Editing a minibinder against a bacterial epimerase/dehydratase

The target is an NAD-dependent epimerase/dehydratase from Pseudomonadota, possibly a single domain of the protein.

Target sequence: MGAFSEEEFHRINVESTVTLAKAARAEGVERFIFTSTTALYGYASTPADEAAWITEQTVPQPRTIYHRTKLEAEECLAPLASSDFKVRALRMSRCFGEEPALMAAYRLHRGIDKRDVATAHVAALSDDGKNFDRFIISGKTPFRPEDTQELKTNAPAVIARRAPEVVQLFQSHGWALPQSIDRIYDPSYAKHVLNWESKRDSFDFAATLNSA

Starting binder, 69 residues: MKKKKVIIVNLNISPENPAPYERSEDGSLKPIPKIYEGEDLEKVVKELEELEEEIIKAIEKEGYKVIRN

Computed backbone of the complex, before any changes:
Amino acid sequence: MGAFSEEEFHRINVESTVTLAKAARAEGVERFIFTSTTALYGYASTPADEAAWITEQTVPQPRTIYHRTKLEAEECLAPLASSDFKVRALRMSRCFGEEPALMAAYRLHRGIDKRDVATAHVAALSDDGKNFDRFIISGKTPFRPEDTQELKTNAPAVIARRAPEVVQLFQSHGWALPQSIDRIYDPSYAKHVLNWESKRDSFDFAATLNSA
Amino acid sequence: MKKKKVIIVNLNISPENPAPYERSEDGSLKPIPKIYEGEDLEKVVKELEELEEEIIKAIEKEGYKVIRN
Repeated sequence: MGAFSEEEFHRINVESTVTLAKAARAEGVERFIFTSTTALYGYASTPADEAAWITEQTVPQPRTIYHRTKLEAEECLAPLASSDFKVRALRMSRCFGEEPALMAAYRLHRGIDKRDVATAHVAALSDDGKNFDRFIISGKTPFRPEDTQELKTNAPAVIARRAPEVVQLFQSHGWALPQSIDRIYDPSYAKHVLNWESKRDSFDFAATLNSA
Repeated sequence: MKKKKVIIVNLNISPENPAPYERSEDGSLKPIPKIYEGEDLEKVVKELEELEEEIIKAIEKEGYKVIRN
């Protein structure tokens, strides 16, 4: 037996994060970057009747202890921030390796290339924003907030309208378009505040596979 | 003669972070509850390490030192 309980694991991870941040602040460190996750939105990203348009204003509803831990850490870090010790929580979207068709589909609405995650961390080093802030770090999406109902029921029509070049590239690989999209992570706040946007999207990913 | 500033990046990235999805015959994405184990866990851990290295390298290229959790 010997494993921590989930509650102990949670408490240790939050406490160690806060302890590290307090030590950094005491040593005069000016920036603390916390790598967080869009998964903390949890149930907020699965409404039944339309796609969820997720922003930093969306109230998180985490599903697991790990995601509750990330959210609690953000909340405990916020009061430590000051003009001399700025704290940035970067809520990265999904960047794991998957089947190529799935990765290309994810990058339309909830995926990001790990290299773009890295440039977002760089962008968070020097912005002039709030003392504490959090950012959705996800790849550019061709979709708009008004698309959410149609994305749930007929995603191919929306993709064809918003990104026709992606349709052709999926066809050239023999990939089917997703029939339904359940959530979109909106990265526009990071673009505005951090002057950051992704450079690798669904089209770039699919085009890269052709060049081999 | 300015000294490089030290920043702290808390890279506490866990395999529990990703939720796998599968693709239905109609192309839709359905979440699967999955516990990573064996070779799947090893692959995810390796991808997390590659992500951490990418982040650290990018920050160090800007002249900072990264202190990790």

At the site, the binder's first strand pairs with the target strand around Ile33. The binder's helix lies against target Phe96 and the helical stretch from Lys114 to Leu125, while its second and third strands reach target Leu102 and Tyr106. All structures and binding effects here are a prediction model's presumably reasonable guesses, not measurements. Each variant is compared with the template, the best design so far, and edits always name binder residues.

1. K5R + L11R. Lys5, in the first strand, forms a salt bridge with target Glu30, and loop residue Leu11 rests on target Thr35. The variant ranks worse and is dropped. The model cannot place it reliably, so contacts offer no explanation.

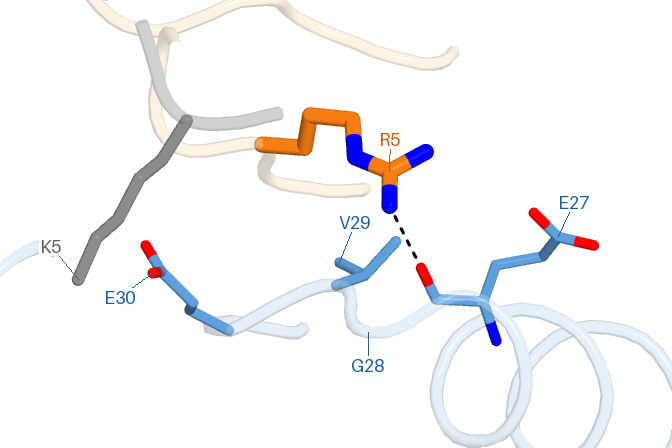
K5R near target Val29 and Glu30, with the old side chain gray, the new one orange and target residues blue. Only one of the repeated predictions is pictured each time, with dashes for its possible hydrogen bonds; the text goes by what most predictions agree on, which may be fewer bonds.

2. R23Y + I59V. Arg23, in the second strand, hydrogen-bonds to the backbone of target Ala176, and Ile59, in the helix, touches target His121 and Leu125. Predicted affinity increases, and this becomes the template. Tyr23 lies against target Leu102, Ala105 and Pro178, while binder Leu29 leaves Leu102. Val59 keeps only Leu125. An aromatic ring plausibly suits that nonpolar patch, though neither edit is tested alone.

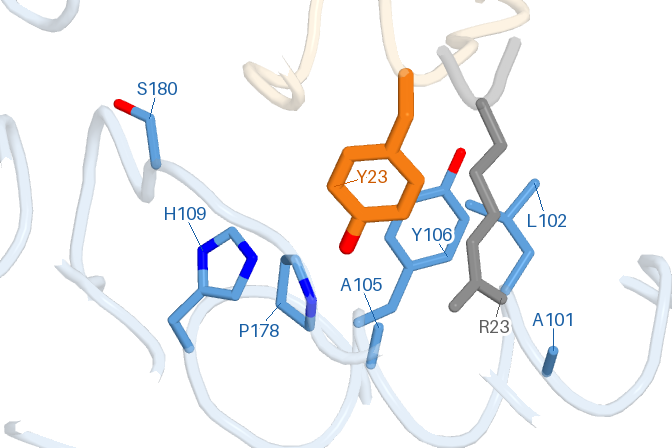
R23Y with target Leu102, Ala105 and Pro178.

3. E47V + E62D. Both sit in the helix: Glu47 touches target Phe96 and hydrogen-bonds to the Gly97 backbone, and Glu62 leans on target Val122 and Leu125. By the model, this variant is far less likely to bind, and the template stays. No trustworthy pose emerges. Valine cannot make a side-chain hydrogen bond and aspartate has less reach, so either could contribute.

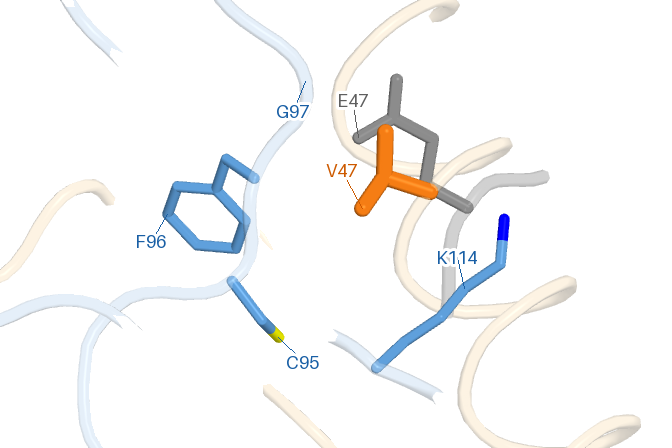
E47V with target Phe96, Gly97 and Lys114.

4. I13K + Y21I. Loop residue Ile13 contacts target Thr35 and Met92, and Tyr21, in the second strand, contacts target Tyr106 and Arg110. The predicted effect is negative, so neither edit is kept. Both new residues lack steady contacts, and the binder moves, losing a backbone bond to target Arg31. Giving up nonpolar contact at both positions is the likely cost.

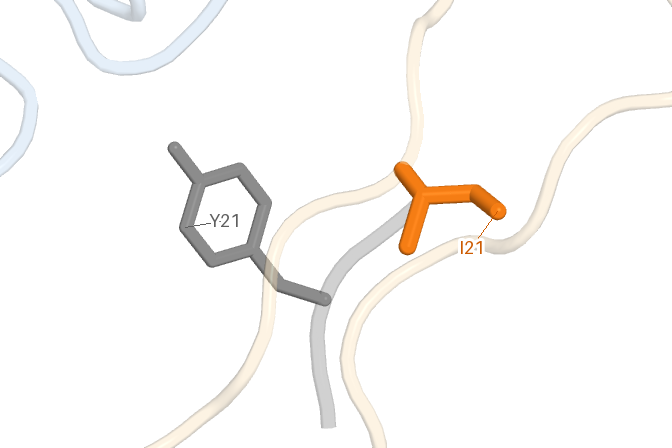
Y21I with the old binder overlaid on the new pose and no target residue near enough to draw.

5. N12H + N17Y. In the loop, Asn12 makes a backbone hydrogen bond with target Lys70, while Asn17 only grazes the target around Tyr66 and His67. The ranking is about level, and the template stays. His12 keeps the bond and adds target Asn13, but Tyr17 merely brushes His67, and binder Ile7 and Glu62 leave target Leu125. Small gains and losses may cancel.

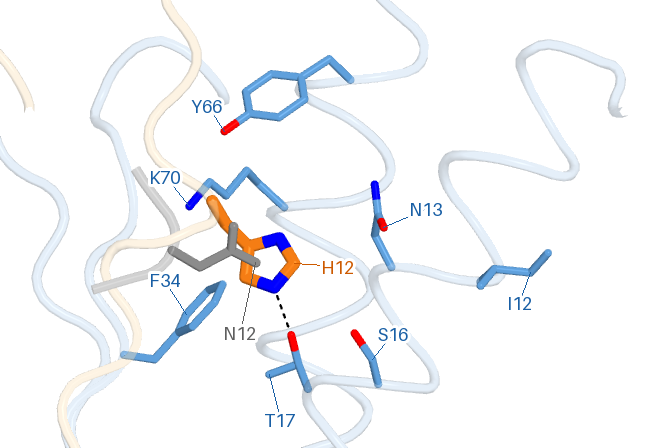
N12H with target Asn13, Tyr66 and Lys70.

6. E47D + E50S. Glu47 meets target Phe96 and Gly97, and Glu50, a helical turn away, forms a salt bridge with target Lys114. Predicted affinity hardly changes, so the edits are set aside. In a shifted pose, Asp47 keeps the Gly97 bond without touching Phe96, and Ser50 loses the salt bridge. That exposed type of charge pairing often contributes little, and it appears dispensable here.

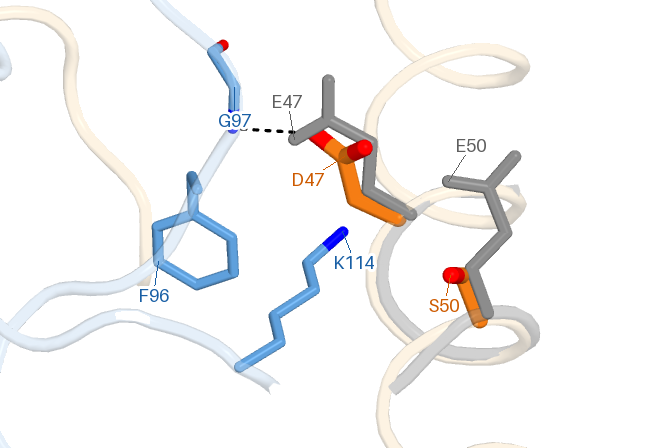
E47D + E50S with target Phe96, Gly97 and Lys114.

7. N12Q + I67E. Asn12 has its backbone bond with target Lys70, and Ile67, in the fourth strand, lightly brushes target Leu20. This variant ranks worse and is discarded. Gln12 bonds to target Asn13 instead, and Glu67 finds no lasting partner. The binder shifts and its Ile8 loses a backbone bond to target Arg31, so weaker strand pairing may be responsible.

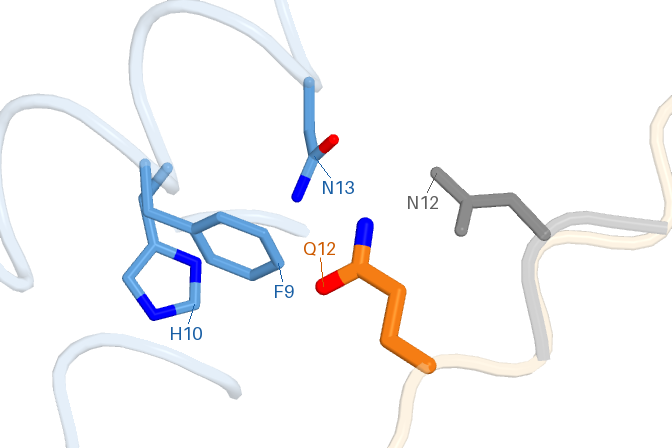
N12Q near target Phe9, His10 and Asn13, with the old binder overlaid on the new pose.

8. I7L + E16F. Ile7, in the first strand, touches target Arg31 and Leu125, while loop residue Glu16 skims target Tyr66 and His67. Predicted affinity decreases, and the template stands. Leu7 contacts target Phe32 instead, Phe16 makes no steady contact, and binder residues 8 to 10 each lose an interaction with the target strand. Leucine favors strands less than isoleucine does, which may contribute.

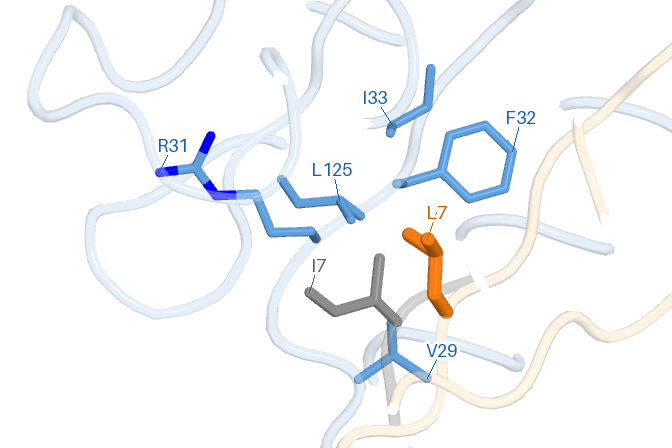
I7L with target Arg31, Phe32 and Leu125.

9. K5V + V59I. Lys5 rests against target Glu30, and Val59 against target Leu125. The predicted effect is neutral, and neither edit carries forward. Val5 scarcely reaches the target, and Ile59 keeps Leu125. Restoring isoleucine at no evident cost hints that Tyr23 drove the gain in variant 2, although K5V clouds the comparison.

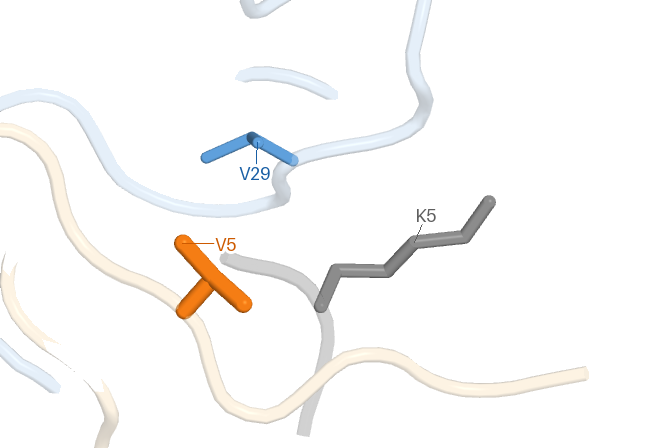
K5V near target Val29, with the old binder overlaid on the new pose.

10. I8F + E47A. Ile8, in the first strand, contacts target Leu20, Ala24, Val29 and Phe32 and pairs its backbone with Arg31 and Ile33. Glu47 meets target Phe96 and Gly97. The model finds binding less likely, so the template stays. Phe8 loses Val29 and the Arg31 bond, perhaps through bulk. Ala47 keeps Phe96 but, like valine, has no side-chain group to bond with Gly97.

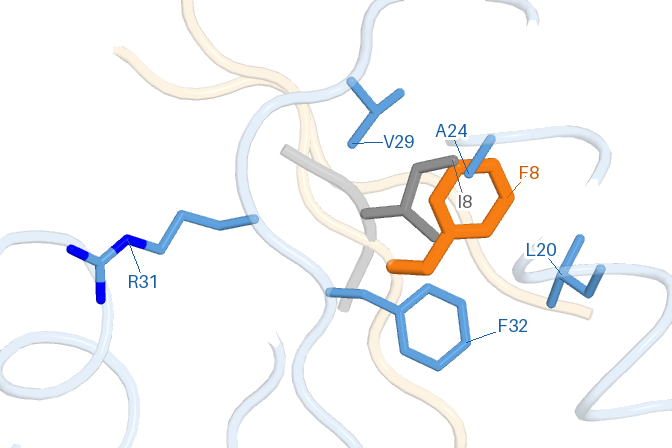
I8F with target Leu20, Ala24, Val29 and Phe32.

11. K5E + L48H. Lys5 touches target Glu30, and Leu48, in the helix, touches target Phe96. The variant ranks better and becomes the template. His48 stays on Phe96, while Glu5 makes only glancing contact. The pose shifts: binder Val6 now meets target Arg31, Ile33 and Leu125, and Ile7 takes over the backbone pairing formerly made by Ile8. The strand seems to slide by one residue into a better fit, but which edit causes this is unresolved.

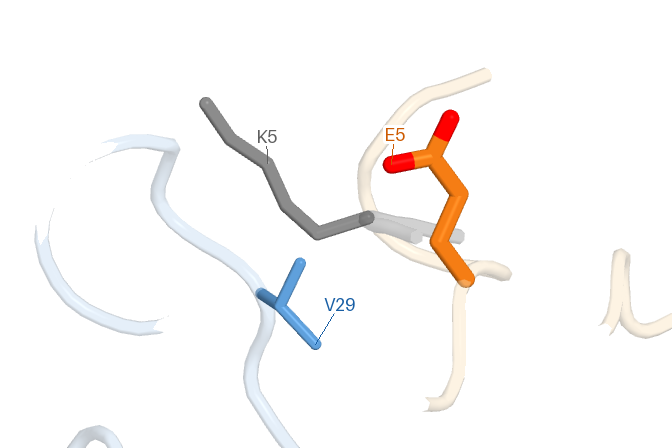
K5E near target Val29, with the old binder overlaid on the new pose.

12. I7V + P20A. Ile7 now faces target Leu20, Ala24 and Phe32, and Pro20, in the second strand, grazes target Arg94. The predicted effect is positive, and both edits enter the template. Val7 gives up Ala24 but keeps the strand pairing, and Ala20 brushes target Tyr106. Binder Pro15 gains target Tyr66, and Ala19 gains a backbone bond with target Arg110. Removing proline may let this segment settle, or the smaller valine may fit better.

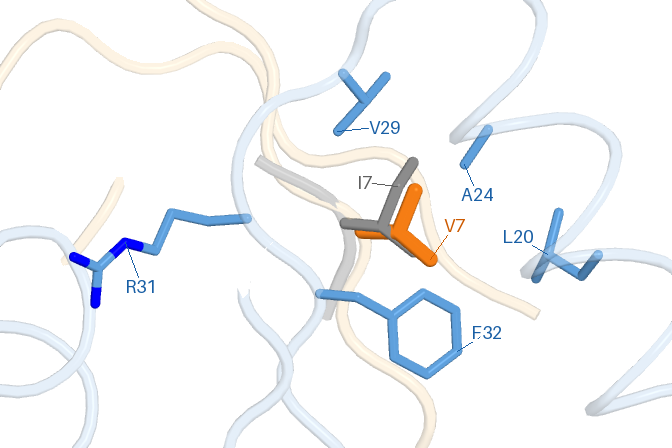
I7V with target Leu20, Ala24 and Phe32.

13. E54D + E62R. In the helix, Glu54 lies along target Arg115, and Glu62 along target Val122 and Leu125. Predicted affinity decreases, so the edits are dropped. Asp54 loses Arg115, Arg62 keeps only Val122, and the new contacts of binder Pro15 and Ala19 vanish. Aspartate is shorter and less suited to helices than glutamate, which may loosen the fit.

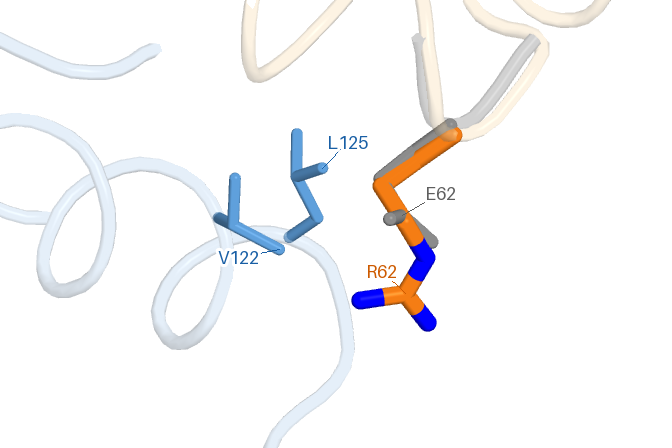
E62R with target Val122 and Leu125.

14. A19G + Y23R. Loop residue Ala19 makes its backbone bond with target Arg110, and Tyr23 covers target Leu102. By the model, binding becomes less likely, and the template is retained. The pose changes, and neither new residue holds a steady contact. This again fits a preference for tyrosine at 23, though glycine's flexibility could also be costly.

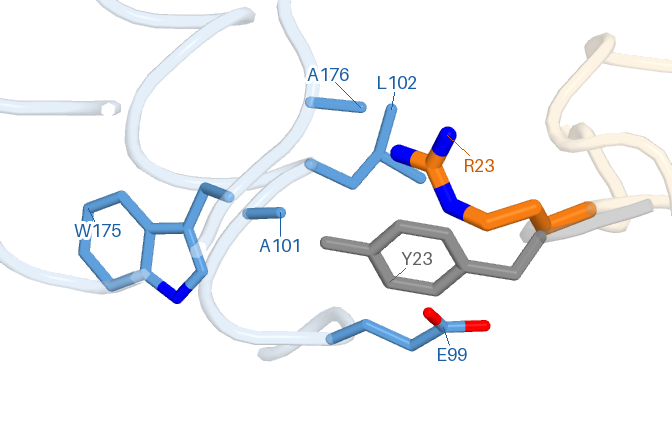
Y23R with target Ala101, Leu102 and Ala176.

15. V7I + E54Q. Val7 contacts target Leu20 and Phe32, and Glu54 contacts target Arg115. The variant ranks worse and is not kept. Ile7 regains Ala24, but Gln54 only skims the target helix. Binder Glu47 gains a salt bridge with target Lys114, while Ala19 loses target Arg110 and Ala58 loses target Ala118. Removing a negative charge beside Arg115 could be the cause, as could the bulkier residue at 7.

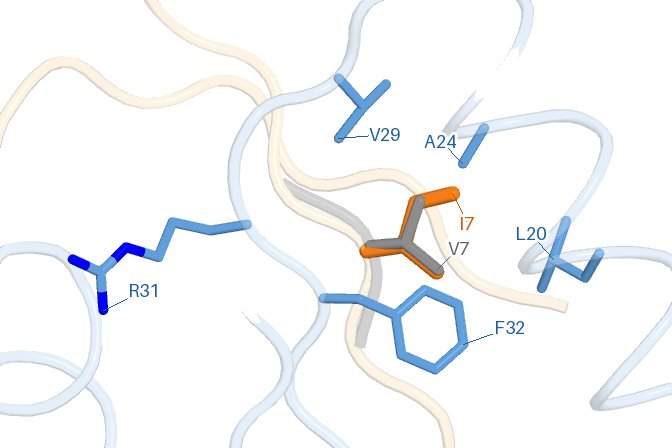
V7I with target Leu20, Ala24 and Phe32.

The best design is variant 12, carrying K5E + I7V + P20A + R23Y + L48H + I59V. It ranks far better than the start, and its interface is predicted with confidence.

Final binder: MKKKEVVIVNLNISPENPAAYEYSEDGSLKPIPKIYEGEDLEKVVKEHEELEEEIIKAVEKEGYKVIRN

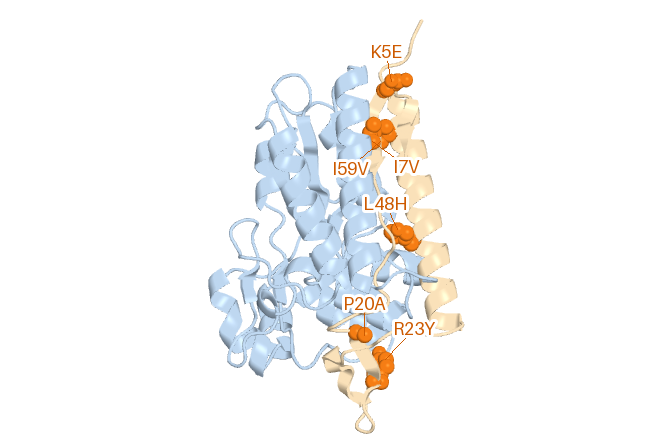
The final complex, with the target pale blue, the binder pale orange and side chains that differ from the start as orange spheres.

The predictions favor a binder strand that pairs with target Arg31, Ile33 and Thr35 through compact, branched residues, here Val7 and Val9, with Val6 reaching target Leu125. They favor a helix with a nonpolar face, Leu51, Ile55, Ala58 and Val59, against target Met92 and the stretch from Val117 to Leu125. Target Phe96 is covered by binder Ile13, Val44, Glu47 and His48, and tyrosines at 21 and 23 suit target Tyr106 and Leu102.

Among polar positions, the model prefers an acidic residue at 47 that can bond to the target Gly97 backbone, and glutamate at 54 and 62, while the salt bridge from 50 looks optional. Because edits come in pairs, these assignments remain inferences. The predictions argue against bulkier residues on the paired strand, a charge at 11 or 13, loss of either tyrosine, and changes that break the backbone bonds to target Arg31 or Arg110.